A phenylalanine flanked by two prolines sits in a surface loop of the bacterial guanyl-specific ribonuclease Sa3, the target for this nanobody design. The site comprises that loop, the end of the helix leading into it, and a few neighboring residues. Every structure here is a prediction, and every gain or loss in binding is a computer model's judgment of that predicted interface, with nothing measured.

Target sequence: MGTVRESRLPVEARRTLVLIDKGGPFPYAKDGVVFGNFEGHLPKHRRGYYHEYTVSTPGSHDRGARRMVTGQGGEIYYTDDHYNSFRAVLR

Starting nanobody: QVQLVESGGGLVQAGGSLRLSCAASGRTPNIPELGWFRQAPGKERDIVAAIQLTEGTTYYADSVKGRFTISRDNAKNTVYLQMNSLKPEDTAVYYCNAHNRKPGGGILIRSWGQGTQVTVSS

Numbering runs sequentially along each chain and follows no antibody scheme. Each candidate is made from the best design so far, the incumbent, and compared with it. Changes are always in the nanobody, whose binding loops are CDR1, CDR2 and CDR3.

We begin with H99W in CDR3. The starting design cannot be placed reliably on the target, so the histidine has no contacts to describe. The change is computed to be favorable, and this candidate becomes the incumbent. W99 lies against target F26, D31, G32 and Y53. Its broad indole ring probably supplies enough packing surface to settle the nanobody in one orientation.

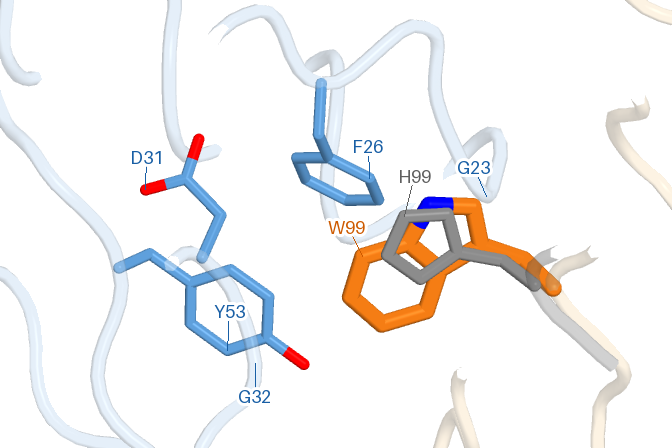
H99W is shown near target F26, D31, G32 and Y53, with the old side chain gray, the new one orange and target residues blue. Throughout, dashed lines are the polar contacts of just the one model drawn; some don't hold up in repeat predictions, and the text doesn't count them.

R101K alters a CDR3 arginine that hydrogen-bonds to the backbone of target I20 and D21. The candidate is inferior by the score, and its placement becomes uncertain. Backbone carbonyls at the end of a helix are good hydrogen-bond acceptors. Lysine keeps the positive charge, but its single amino group may engage them less well than arginine's wide guanidinium.

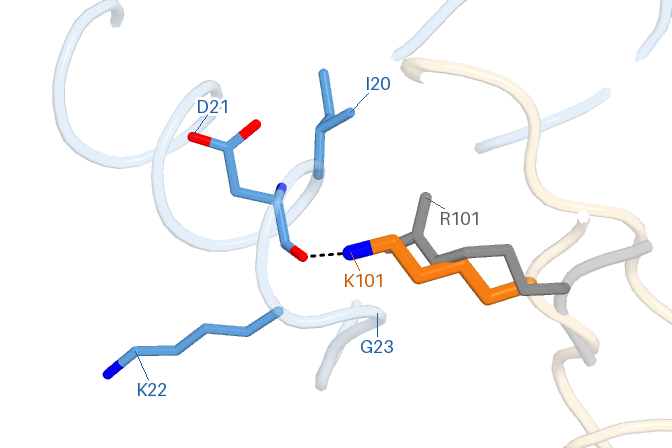
R101K is shown beside target I20, D21, K22 and G23.

Now take E33I in CDR1 together with R110I in CDR3. E33 rests on target G24 and P25 and hydrogen-bonds to the F26 backbone, while R110 bonds to the backbone of Y28, A29 and D31 and leans on A29. The pair is computed to be strongly unfavorable. No dependable pose remains. Isoleucine's side chain cannot hydrogen-bond, which may explain the loss, but neither change is tested alone.

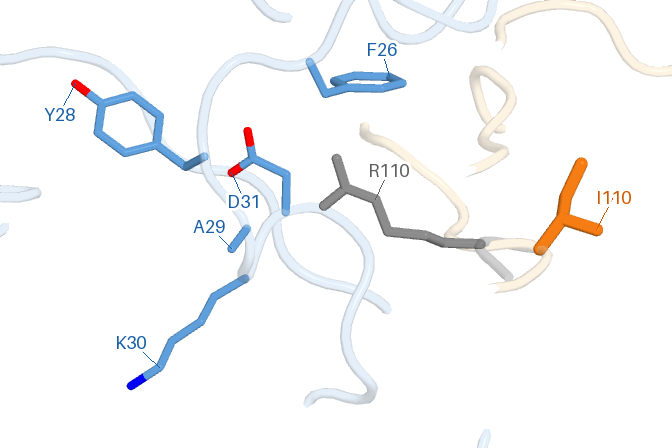
R110I is laid onto the earlier design's pose, near target F26, Y28, A29, K30 and D31.

I107G removes a CDR3 side chain that packs against target Q72. By the score the result is inferior, and the model no longer settles on a binding arrangement. Glycine offers no side chain for packing and makes a loop more flexible, and either effect could matter.

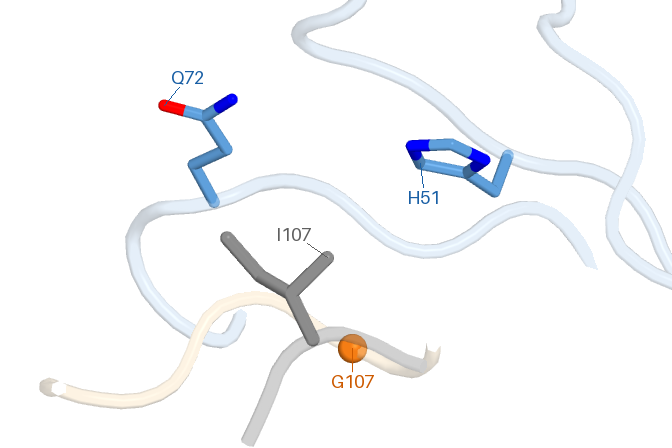
I107G is shown with target H51 and Q72.

P32Q and E33A change neighboring CDR1 residues. The proline touches target G23, and the glutamate covers G24 and P25 while bonding to the F26 backbone. This candidate is far superior by the score and takes over as incumbent. Q32 still meets G23, and A33 still meets G24 and P25, without the hydrogen bond. Nanobody A50 and Q52 now reach P25 too. A small, uncharged residue at 33 may let the target loop sit closer, though the two changes share the credit.

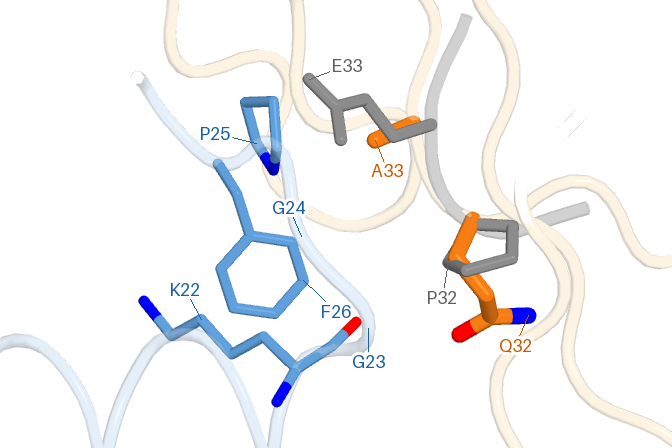
P32Q and E33A are shown along target K22, G23, G24, P25 and F26.

W99Y is paired with R110I, both in CDR3. In the incumbent, W99 packs on target F26 and D31, and R110 holds the backbone of Y28, A29 and D31. The combination is computed to be highly unfavorable, with no trustworthy pose. Tyrosine has a smaller ring system, and isoleucine forfeits the hydrogen bonds. Both candidates carrying R110I fare badly, which casts suspicion on it without isolating it.

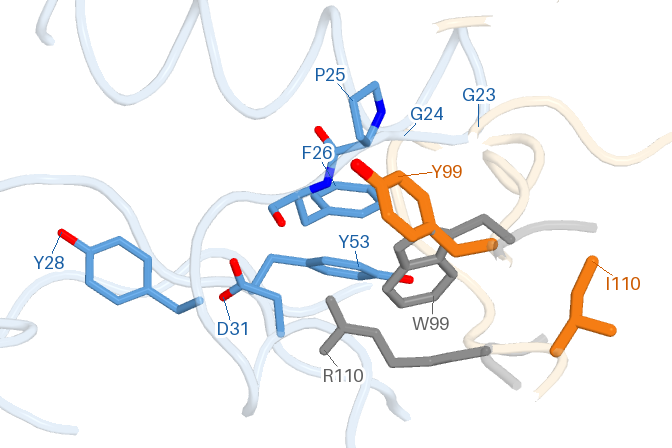
W99Y and R110I are laid onto the earlier design's pose, near target P25, F26, Y28, D31 and Y53.

Consider R101F with L108T. R101 bonds to the target backbone at I20 and D21, and L108, also in CDR3, sits against G23 and F26. The score finds this candidate far inferior, and its docking is unresolved. Phenylalanine cannot donate the arginine's hydrogen bonds, and threonine is shorter and more polar than leucine, so each change is a plausible cause.

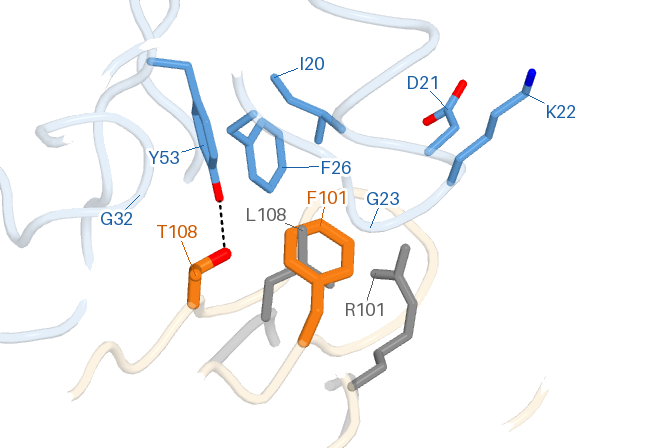
R101F and L108T are shown among target I20, D21, G23, F26 and Y53.

L108F puts an aromatic ring in place of that same leucine on target G23 and F26. It is computed to be unfavorable. F108 touches I20 and G23 but loses F26. Being hydrophobic seems insufficient here, perhaps because a rigid, flat ring fits the space less well than leucine does.

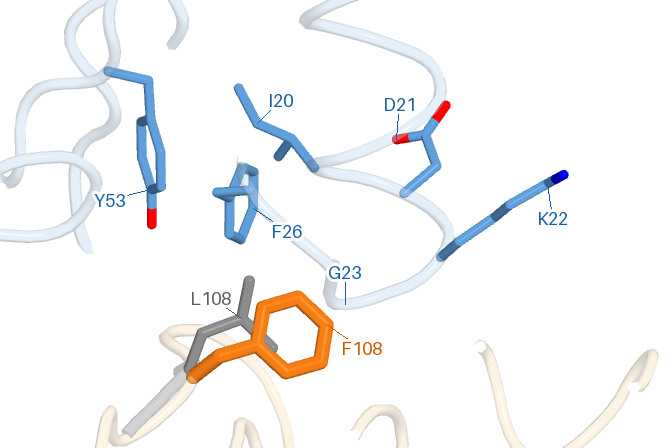
L108F is shown near target I20, G23, F26 and Y53.

Q32A trims the CDR1 glutamine that lies against target G23. The outcome is far inferior by the score. A32 still touches G23, so the contacts do not explain the drop. This single change does show that the model prefers glutamine to alanine at 32.

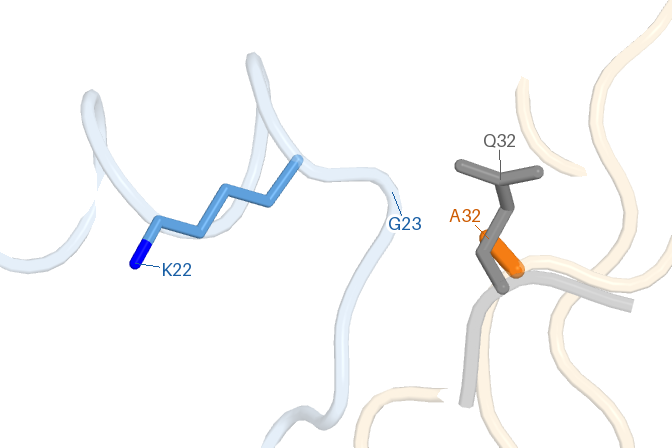
Q32A is shown next to target K22 and G23.

A50Q enlarges a CDR2 alanine resting on target P25, while W99R replaces the tryptophan on F26 and D31. Together they are computed to be very unfavorable, and the nanobody has no clear placement. Glutamine may crowd the proline, and a flexible, charged arginine may be a poor substitute for the indole surface.

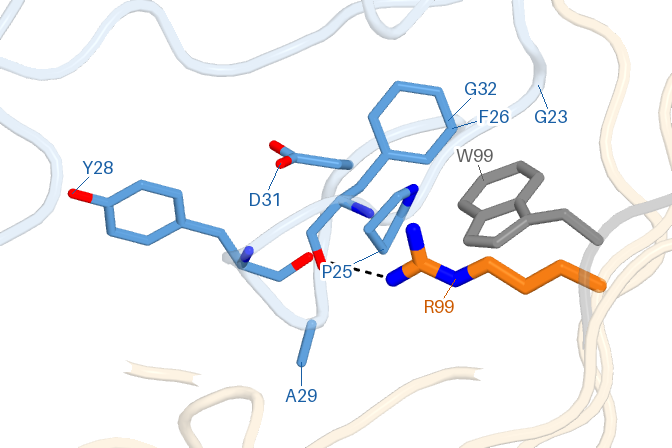
W99R is shown near target P25, F26, Y28, D31 and G32.

Y59F in CDR2 accompanies R101N. Y59 has no persistent target contact in this incumbent, whereas R101 bonds to the backbone of target I20 and D21. The candidate proves much inferior by the score. Neither new residue keeps a lasting contact. Asparagine can donate hydrogen bonds but is probably too short to reach the helix end, making it the likelier culprit.

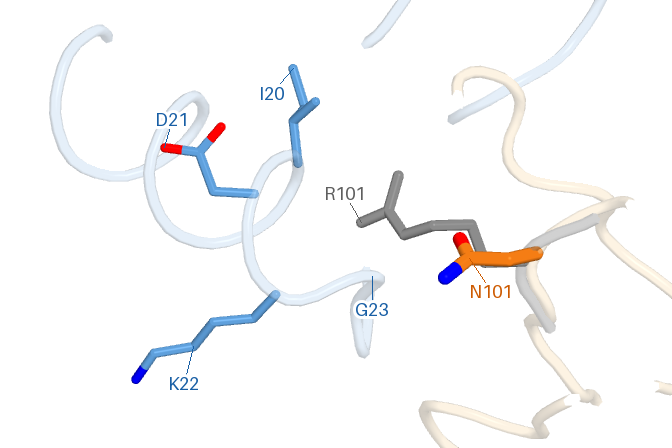
R101N is shown with target I20, D21, K22 and G23.

I51Y changes a CDR2 residue that only grazes target P25. It is computed to be about neutral, so the incumbent stays. Y51 makes no consistent contact, although nanobody E55 now touches target K22. The side chain at 51 probably points away from the interface, where extra bulk buys little.

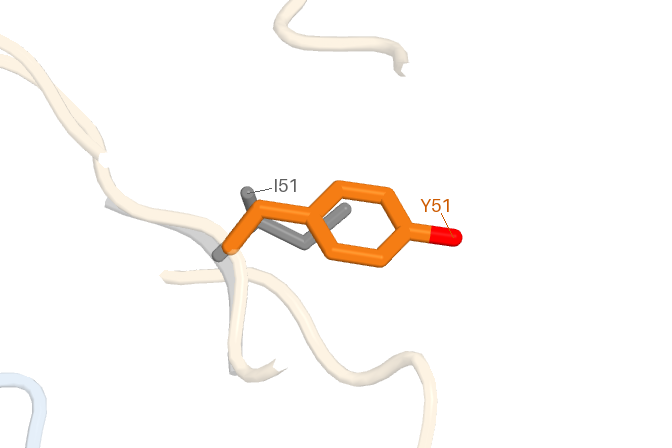
I51Y is shown with no target residue close enough to be drawn.

G56D in CDR2 and G105T in CDR3 replace glycines that have no regular contact with the target. The pair is superior by the score and becomes the incumbent. D56 remains out of contact and T105 just brushes target Q72, but nanobody Q52 and E55 both gain packing against target K22. The benefit may be indirect: replacing glycines can stiffen loops, and an added negative charge could suit the lysine. The two contributions cannot be separated.

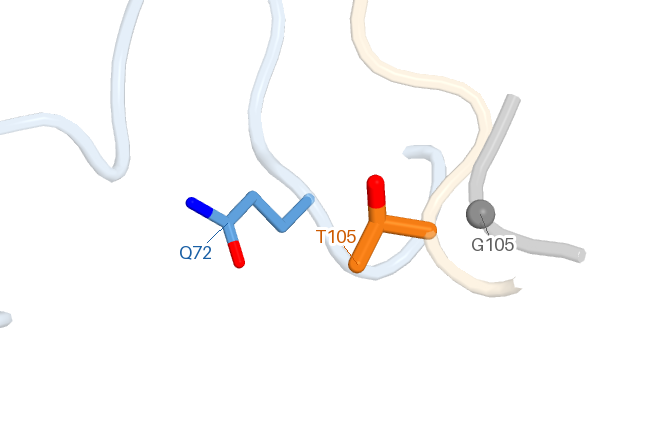
G105T is shown near target Q72.

Q52H comes with R101E. Q52, in CDR2, bonds to the backbone of target K22 and packs on K22 and P25, while R101 bonds to the I20 and D21 backbone. This candidate is computed to be strongly unfavorable. H52 preserves the glutamine's contacts, but E101 loses hold of the target. That points toward the charge reversal, since a carboxylate cannot donate to backbone carbonyls and may be repelled by D21.

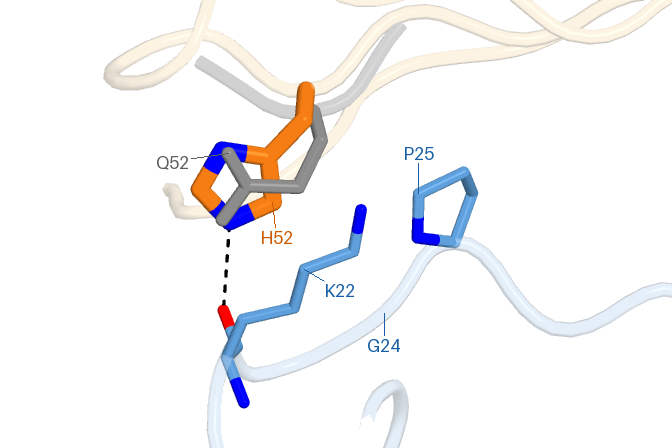
Q52H is shown beside target K22, G24 and P25.

Q52E and R101D place acids at the same two positions, where glutamine engages target K22 and P25 and arginine engages I20 and D21. By the score the candidate is far inferior. No reliable pose emerges. Both side chains lose their hydrogen-bond donors, and any attraction between E52 and the target's lysine seems unable to compensate.

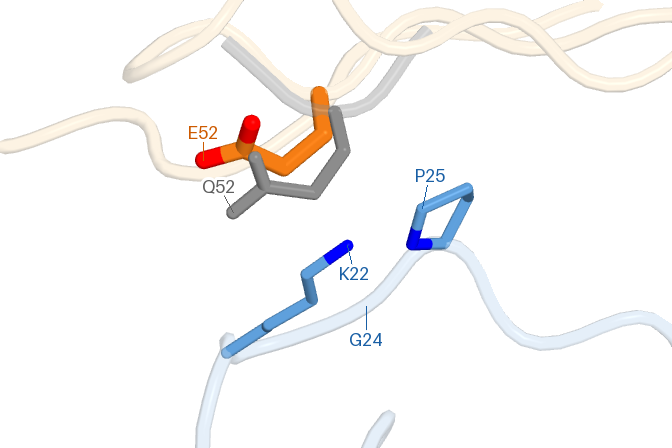
Q52E is shown with target K22, G24 and P25.

R101K returns alongside L108I. The arginine bonds to the backbone of target I20 and D21, and the leucine now packs on I20, G23 and F26. The pair is computed to be unfavorable. Yet K101 keeps the hydrogen bonds and adds packing on D21 and G23, while I108 keeps its partners and adds packing and a backbone hydrogen bond with Y53. Nanobody G106 also gains backbone bonds to target Y53 and T70.

Elsewhere, W99 gains target P25 but leaves D31 and G32, and Q52 stops packing on K22. The interface may have shifted at a net cost, a reminder that new contacts need not improve a design.

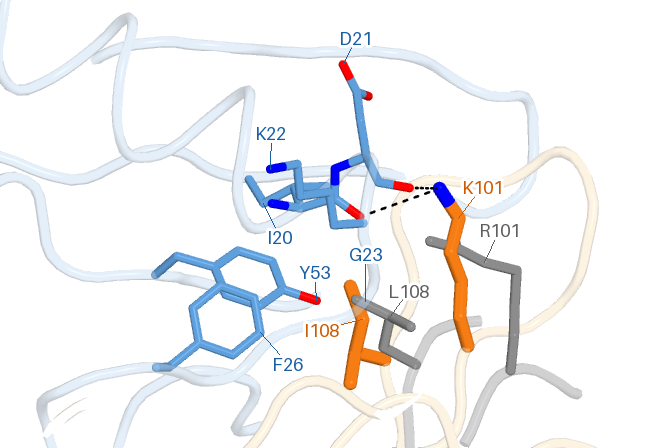
R101K and L108I are shown among target I20, D21, G23, F26 and Y53.

Y59Q is combined with W99F. In this incumbent Y59 rests on target P25, and W99 spans F26, D31 and G32. The candidate is roughly equal by the score, and the incumbent is kept. Q59 still touches P25, F99 retains only F26, and Q52 loses its packing on K22. Aromatic contact with F26 may be the main job of position 99, although Y59Q could be masking a cost.

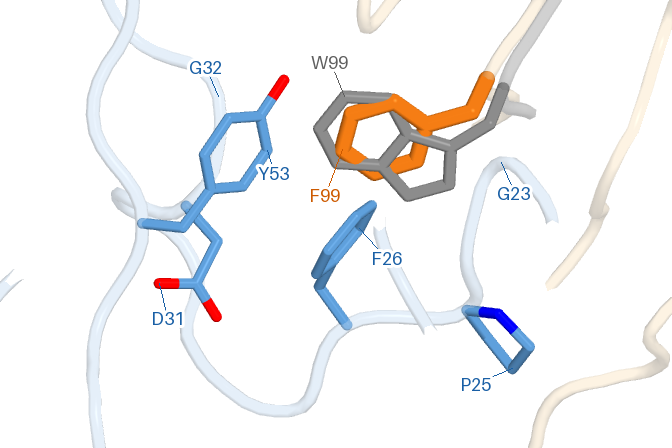
W99F is shown near target P25, F26, D31, G32 and Y53.

The best design overall carries P32Q, E33A, G56D, H99W and G105T. It is far superior to the start by the score, and its interface is predicted with confidence.

Final nanobody: QVQLVESGGGLVQAGGSLRLSCAASGRTPNIQALGWFRQAPGKERDIVAAIQLTEDTTYYADSVKGRFTISRDNAKNTVYLQMNSLKPEDTAVYYCNAWNRKPGTGILIRSWGQGTQVTVSS

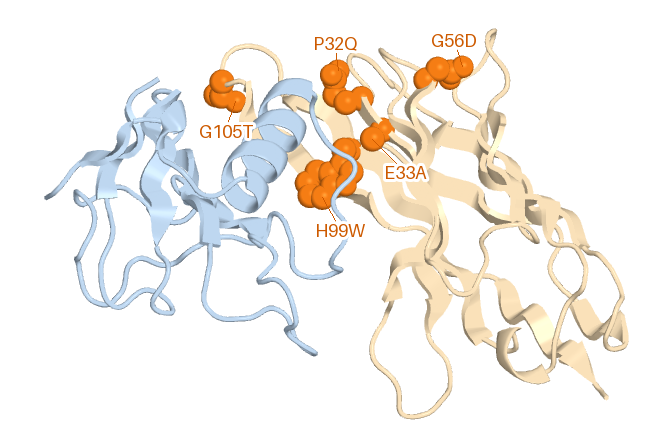
The final complex is shown with the target pale blue, the nanobody pale orange and side chains that differ from the start as orange spheres.

What the predictions favor is a binder that packs around the target's F26 loop and hydrogen-bonds to exposed backbone on either side. On the nanobody, position 99 suits an aromatic residue against F26: tryptophan improves on histidine, and phenylalanine holds level in one paired change. Leucine at 108 covers target I20, G23 and F26, and isoleucine at 107 meets H51 and Q72. Glutamine at 32 lies on G23, with small alanines at 33 and 50 and the ring of Y59 around P25. Framework residues F37, I47 and W112 extend the packing over target P27 to A29, though none is varied.

For the polar contacts, the model favors arginine at 101 for the backbone of target I20 and D21, and every candidate replacing it is inferior, even with lysine. R110 serves the Y28 and A29 backbone, though it is only changed in pairs. Q52 bonds to the backbone of target K22, and E55 forms a salt bridge with that lysine's side chain. D56 and T105 help as a pair, with little direct contact.

The predictions argue against removing either arginine, shrinking 32 to alanine or 107 to glycine, and putting phenylalanine at 108. With less certainty, because the changes come in pairs, they also discourage arginine or tyrosine at 99, isoleucine at 33, glutamine at 50 and glutamate at 52.